User: How does a small helical binder grip a mostly greasy, helical surface with charged and polar residues scattered through it? The target is a VanZ-like domain-containing protein from Pseudoflavonifractor, and the binder has 64 residues.

Target: MRSRLSVHNLNIRHPKMWLGVCMALGVATLLIWGNSMRTSTQSAQQSGSLLAFLTPWLTALGIHPEGFHTILRKLAHFSEYGLLGVLWTFELWLGPHREKRRGAMERLSLCMLTAFLDETIQLFVPGRSGEIRDVWIDTAGAWTGIVITTCLACIAMKFRNRNKNM

Starting binder: ESEFEMEMKGLEKMRDALIKALEEAEEKAEGEEGEEKVEALKKQLKLVEEFMDMLQFLYDFFNQ

Computed backbone of the complex, before any changes:
């Protein structure tokens, strides 16, 4: 009885992969916060270059690129926090707390804290502002990443268990 | 014990420190730079309070 469970538990718990995901979380968080420390001029130059690259394609779609700068930033942040949510979900499933009932919600709250600190940093950057609405957008991104990853993992485990019992 | 409870405790301490800093800055405010410091602290305190409300709301929503 216990020997089968011990081998199965060792297979589920991959310490090297868990450490790798934790390192990826640290790097991603530092990159998010570092990006928010740029001045409004530096950020506008980066977004302006991306917008200039996208302008022929946006114009072909009938979209006015002059109003897109803010939307593009918010979509980029949403996607960054989506990735952060995915990484936190991998951390949960690979780590020692995978059985904890509230583990996903705790990871979401960490993503929320990351976004709050991100907006706090922007209060100190000239020409930028910190707003709670942006924290909500980032939280929605993180929640999306957590939900999608969790659903895919549960579907994969259900399929594997069905084949095992057949 | 939970990460949520630790985050709320930290935010409460930050809010209280900002309230104290704001009171001191308002007492000492002189000129344009003094008023800018007061306004920056007000924005920080508002953001902290809004985030605490957001965090509590989502915690309550998912723990019904």
């Amino acid at each position: 009885m216990r020997s089968r469970l011990s081998v199965h538990n060792l297979n589920i718990r991959h310490p090297k992969m868990w450490l790798g995901v934790c390192m990826a979380l640290g790097v991603a968080t530092l990159l998010i916060w570092g990006n928010s420390m740029r001045t409004s001029t530096q950020s506008a130059q980066q977004s302006g270059s991306l917008l200039a690259f996208l302008t022929p394609w946006l114009t072909a779609l009938g979209i006015h690129p002059e109003g897109f700068h803010t939307i593009l930033r918010k979509l980029a942040h949403f996607s960054e926090y989506g990735l952060l949510g995915v990484l936190w979900t991998f951390e949960l499933w690979l780590g020692p707390h995978r059985e904890k009932r509230r583990g996903a919600m705790e990871r979401l709250s960490l993503c929320m804290l990351t976004a709050f600190l991100d907006e706090t940093i922007q209060l100190f950057v000239p020409g930028r502002s910190g707003e709670i609405r942006d924290v909500w957008i980032d939280t929605a991104g993180a929640w999306t990443g957590i939900v999608i990853t969790t659903c895919l993992a549960c579907i994969a485990m259900k399929f594997r268990n069905r084949n095992k019992n057949m | 014990e939970s990460e949520f409870e630790m985050e709320m405790k930290g935010l409460e301490k930050m809010r209280d420190a900002l309230i104290k800093a704001l009171e001191e800055a308002e007492e000492k405010a002189e000129g344009e730079e003094g008023e800018e410091k007061v306004e920056a602290l007000k924005k920080q305190l508002k953001l902290v309070e809004e985030f605490m409300d957001m965090l509590q709301f989502l915690y309550d929503f998912f723990n019904q």

Expert: It has to match nonpolar shapes without stranding polar groups away from water. Every structure and outcome here is computed, and none is measured.

User: In the first trial, binder E50, on helix 2, touches target I132. Would binding suffer with E50F?

Expert: Yes, predicted binding suffers badly. No reliable complex emerges, so the cause is uncertain, but a rigid ring may not fit here.

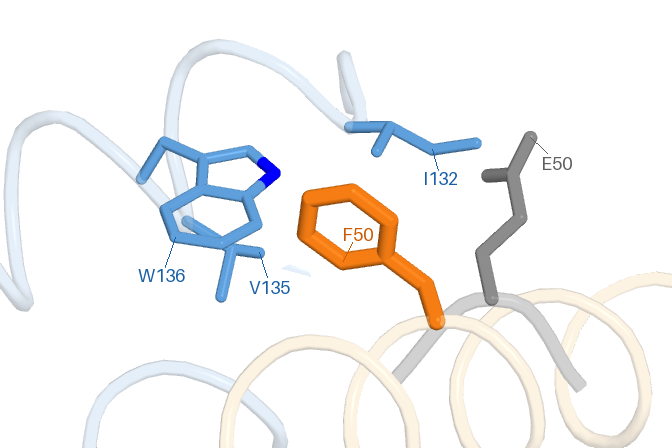
E50F beside target I132, V135 and W136, with the old side chain gray, the new one orange and target residues blue. Only one of the repeated predictions is pictured each time, with dashes for its possible hydrogen bonds; the text counts only contacts that most of the models share.

User: Binder L47, also on helix 2, rests against target F116, E119 and T120. Does L47Y make the binder stick better?

Expert: No, predicted binding is far worse, with no trustworthy placement. Tyrosine may suit this spot less well than the smaller leucine.

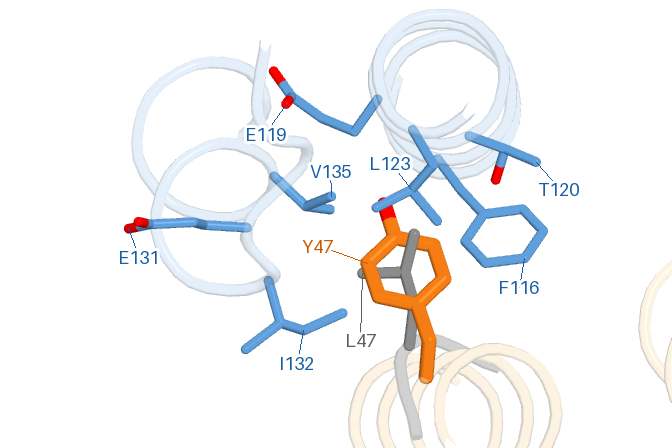
L47Y near target F116, E119 and T120.

User: Binder M54 lies among target M112, V135, W136 and T139. Does M54L strengthen or weaken binding?

Expert: It is predicted to weaken it greatly, leaving the binding mode uncertain. Both residues are nonpolar, so methionine's flexible, unbranched shape may be what matters.

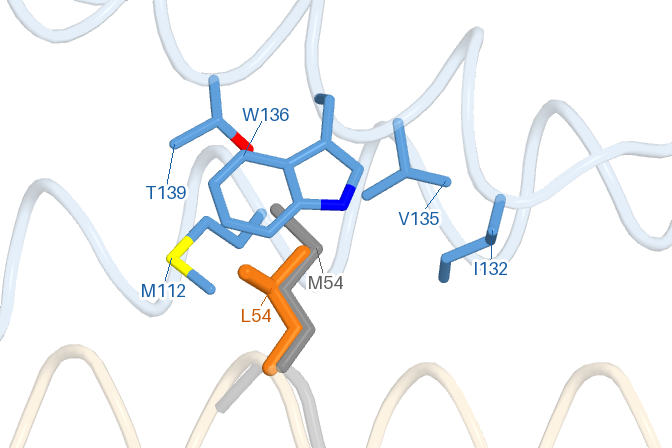
M54L among target M112, V135, W136 and T139.

User: Binder L58 contacts target M112 and W136. Quickly, does L58F bind better?

Expert: Yes, predicted binding goes up, and L58F becomes the running best. The ring keeps both contacts and adds target L108 and T139, probably filling space that leucine leaves empty.

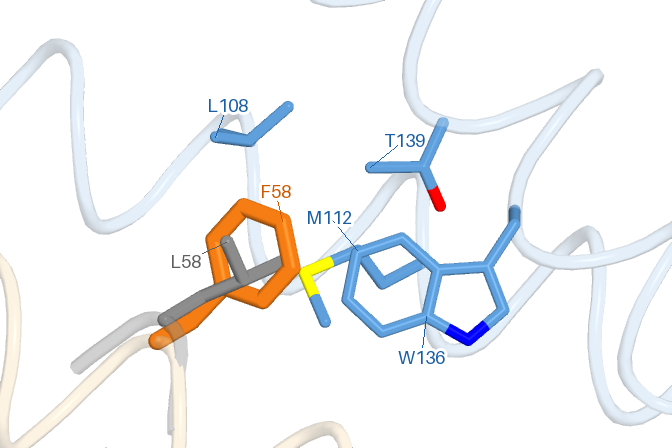
L58F with target L108, M112, W136 and T139.

User: Binder F51 sits against target M112, L113, F116 and V135. Is F51Y affinity-enhancing, affinity-reducing or neutral?

Expert: Neutral in the prediction, so F51 stays. Tyrosine reaches target I132 and trades packing against L113 for a hydrogen bond to its backbone. Binder E3, E7 and M14 each lose a contact, which may offset any gain.

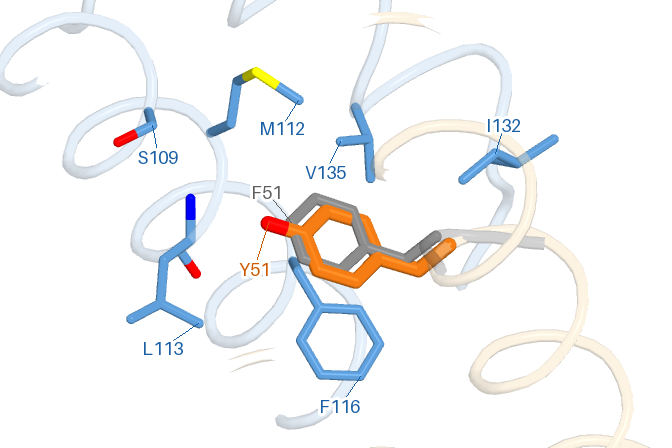
F51Y with target M112, L113, F116 and I132.

User: On helix 1, binder E3 hydrogen-bonds to target S109 and touches the like-charged E106. Your call on E3R: keep, cut or indifferent?

Expert: Indifferent; predicted binding is flat, and the swap is dropped. Arginine still touches E106 and removes the like-charge pairing, but it loses the S109 bond, so the effects may cancel.

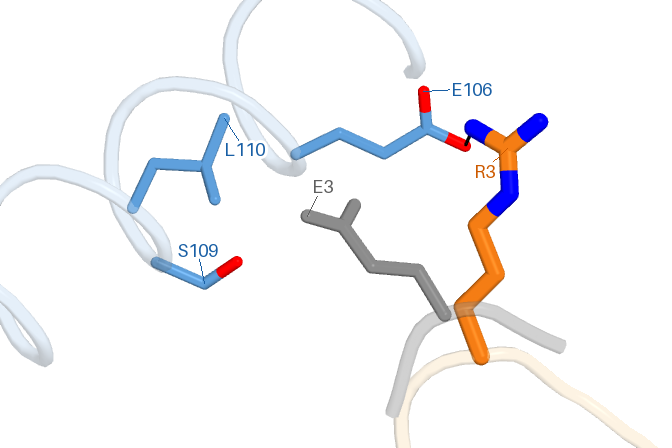
E3R near target E106, S109 and L110.

User: Binder F57 leans on target W136. Would binding suffer with F57N?

Expert: No, it is predicted to hold steady, and the running best stands. Asparagine makes no lasting contact, while binder F58 leaves target W136 and T139 for M105. The ring at 57 seems dispensable.

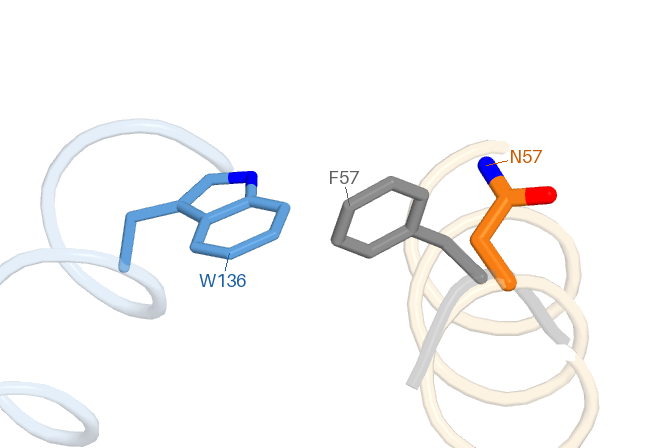
F57N beside target W136.

User: Binder N63, near the end of helix 2, hydrogen-bonds to target R102. Does N63Y stick better?

Expert: No, predicted binding stays roughly where it is, so N63 remains. Tyrosine lies against target R102 and M105, apparently an even exchange for the hydrogen bond.

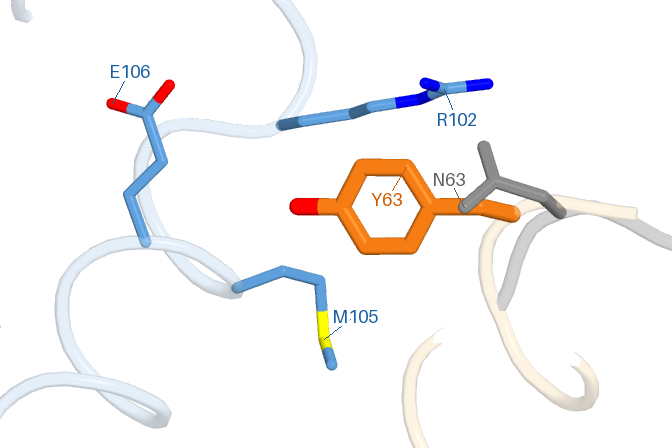
N63Y near target R102 and M105.

User: Binder L11, on helix 1, meets target F116. Does L11R strengthen or weaken binding?

Expert: It is predicted to weaken it sharply, and no dependable complex forms. Placing a charge against a greasy patch probably costs too much lost hydration.

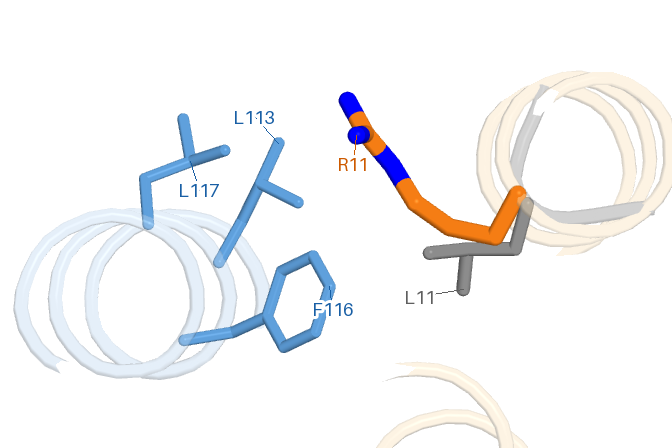
L11R laid onto the earlier design's pose, near target L113, F116 and L117.

User: Back to binder F51, against target M112, L113, F116 and V135. Does F51M bind better?

Expert: No, it is predicted to bind far worse, with no convincing placement. Since tyrosine is tolerated, the site may need a flat ring that methionine cannot imitate.

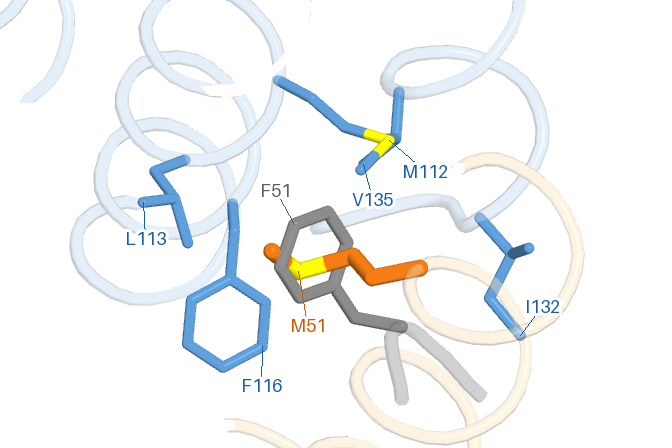
F51M among target M112, L113, F116 and V135.

User: Binder E50 still touches target I132. How would you classify E50Y?

Expert: Strongly affinity-reducing in the prediction, with the complex unresolved. Both rings fare badly here, suggesting that bulk is unwelcome or that glutamate's charge is useful.

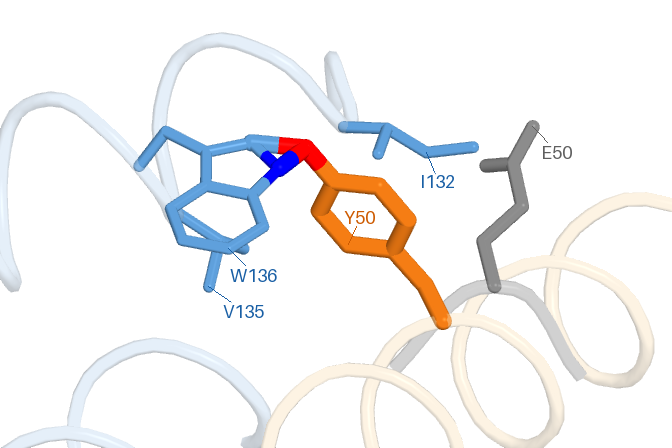
E50Y beside target I132, V135 and W136.

User: Binder L47 now contacts target E131 and I132 as well as F116, E119 and T120. Keep, cut or indifferent on L47Q?

Expert: Cut; predicted binding worsens greatly. Glutamine hydrogen-bonds to the backbone of target G130 but gives up leucine's packing. Binder F51 gains target I132, while M54, F57 and F58 each lose a contact. One polar bond seems a poor substitute for a snug nonpolar fit.

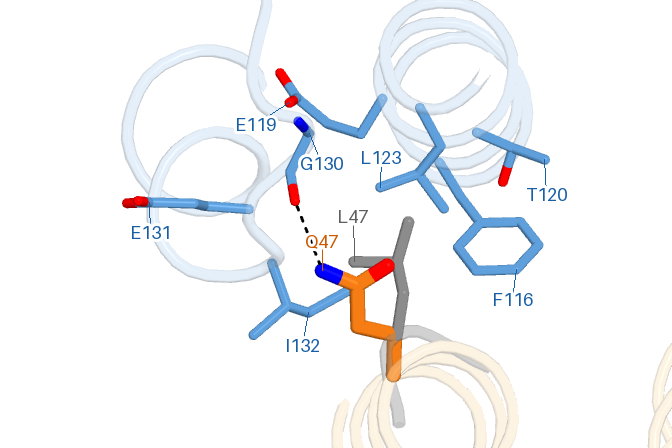
L47Q with target F116, E119, T120 and G130.

User: Binder E7, on helix 1, hydrogen-bonds to target S109. Would binding suffer with E7L?

Expert: No, it is expected to hold steady, and E7 is retained. Leucine only grazes target S109 and L113, and binder E3 no longer sits close to the charge of E106. The hydrogen bond appears inessential.

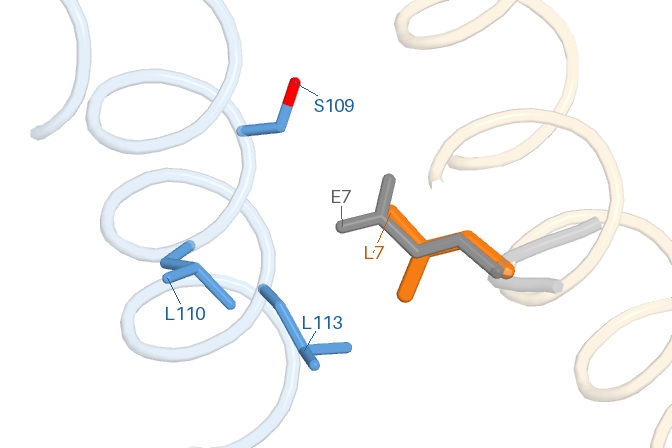
E7L near target S109, L110 and L113.

User: Binder L47 touches target F116, E119, T120, E131 and I132. With L58F in place, does L47Y stick better?

Expert: No, predicted binding is worse than for the running best. Tyrosine hydrogen-bonds to the target F116 backbone and reaches V135, but loses T120. Binder F51 and F62 gain contacts, while N63 loses its bond to target R102. The contacts don't clearly explain the drop, though leucine's size may simply fit better.

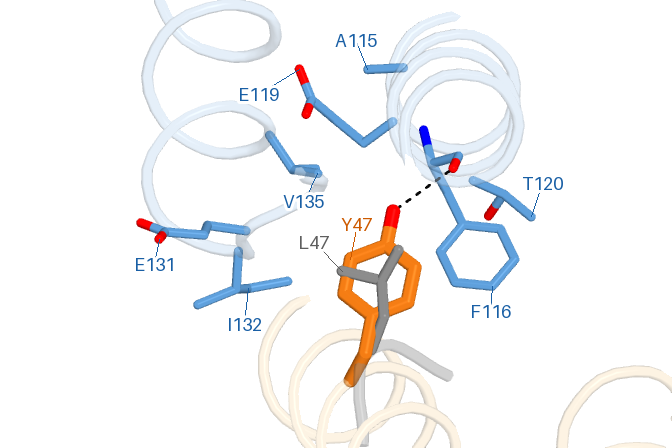
L47Y in the L58F design, with target F116, E119, I132 and V135.

User: Does F51I, replacing the binder ring that meets target M112, L113, F116 and V135, strengthen or weaken binding?

Expert: It is predicted to weaken it severely, with no credible docking. As with methionine, greasiness without a ring seems insufficient, and isoleucine also suits helices less well.

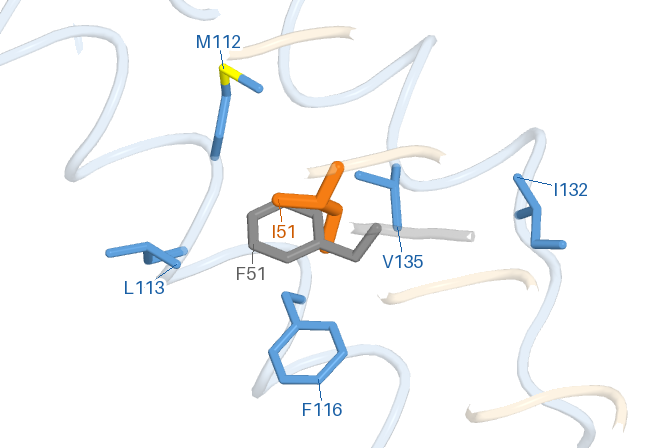
F51I among target M112, L113, F116 and V135.

User: Binder E3 still sits by target E106 and bonds to S109. Does E3L bind better?

Expert: Yes, predicted binding goes up, and E3L joins L58F in the running best. Leucine nestles against target E106 and L110. Binder F58 and F62 gain target W143, while N63 loses its R102 bond. Arginine also removes the like charge without helping, so the added nonpolar contact is the likelier cause.

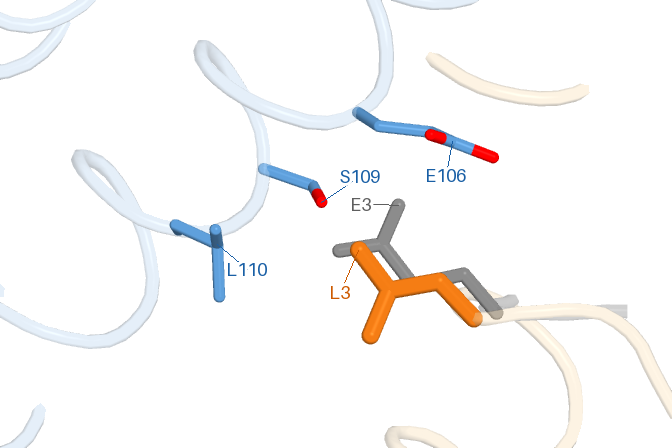
E3L near target E106, S109 and L110.

User: Binder A40, on helix 2, has no lasting target contact. Is A40L affinity-enhancing, affinity-reducing or neutral?

Expert: Affinity-enhancing in the prediction, so it is carried forward. Leucine reaches target L123 and F124, and binder K43 now touches L123, although F58 loses W143. The longer side chain probably covers a greasy patch beyond alanine's reach.

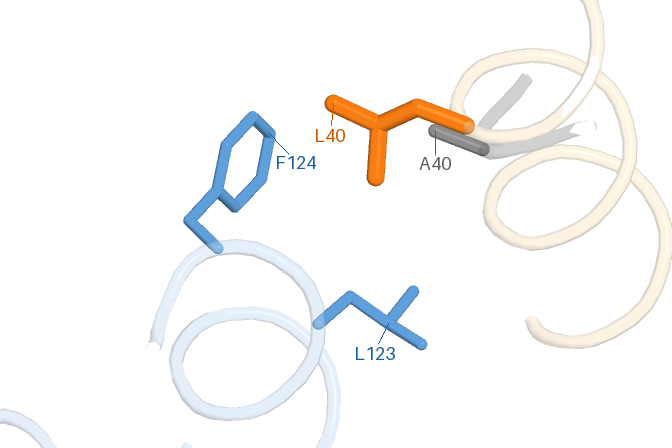
A40L with target L123 and F124.

User: Which design is best overall, and what does this target want?

Expert: The best is E3L+A40L+L58F, predicted to bind far better than the start, with a confidently modelled interface.

Final binder: ESLFEMEMKGLEKMRDALIKALEEAEEKAEGEEGEEKVELLKKQLKLVEEFMDMLQFFYDFFNQ

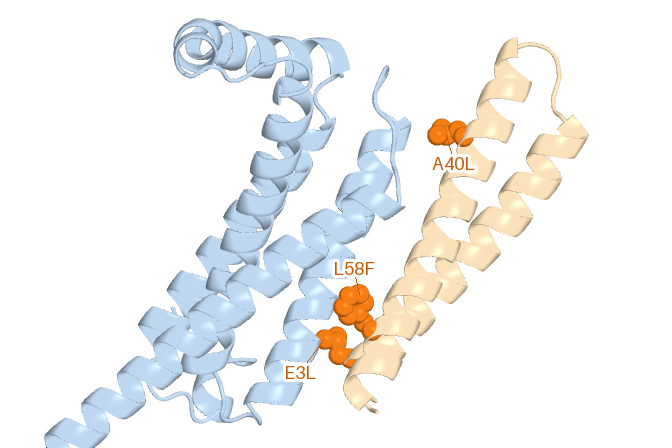
The whole final complex, target pale blue and binder pale orange, with side chains that differ from the start as orange spheres.

The predictions favor a closely fitted nonpolar core on binder helix 2: leucine at 47 against target F116 and I132, an aromatic ring at 51 against M112 and F116, methionine at 54 by V135 and W136, and phenylalanine at 58 reaching L108 and T139. Binder L11 supports this from helix 1. At the edges, they favor leucine at 3 and 40, covering target L110, L123 and F124. Binder positions 7, 57 and 63 tolerate the swaps tried, and new backbone hydrogen bonds bring no net gain.

The predictions argue against arginine at binder position 11, tyrosine or glutamine at 47, rings in place of E50, losing the ring at 51, and leucine at 54.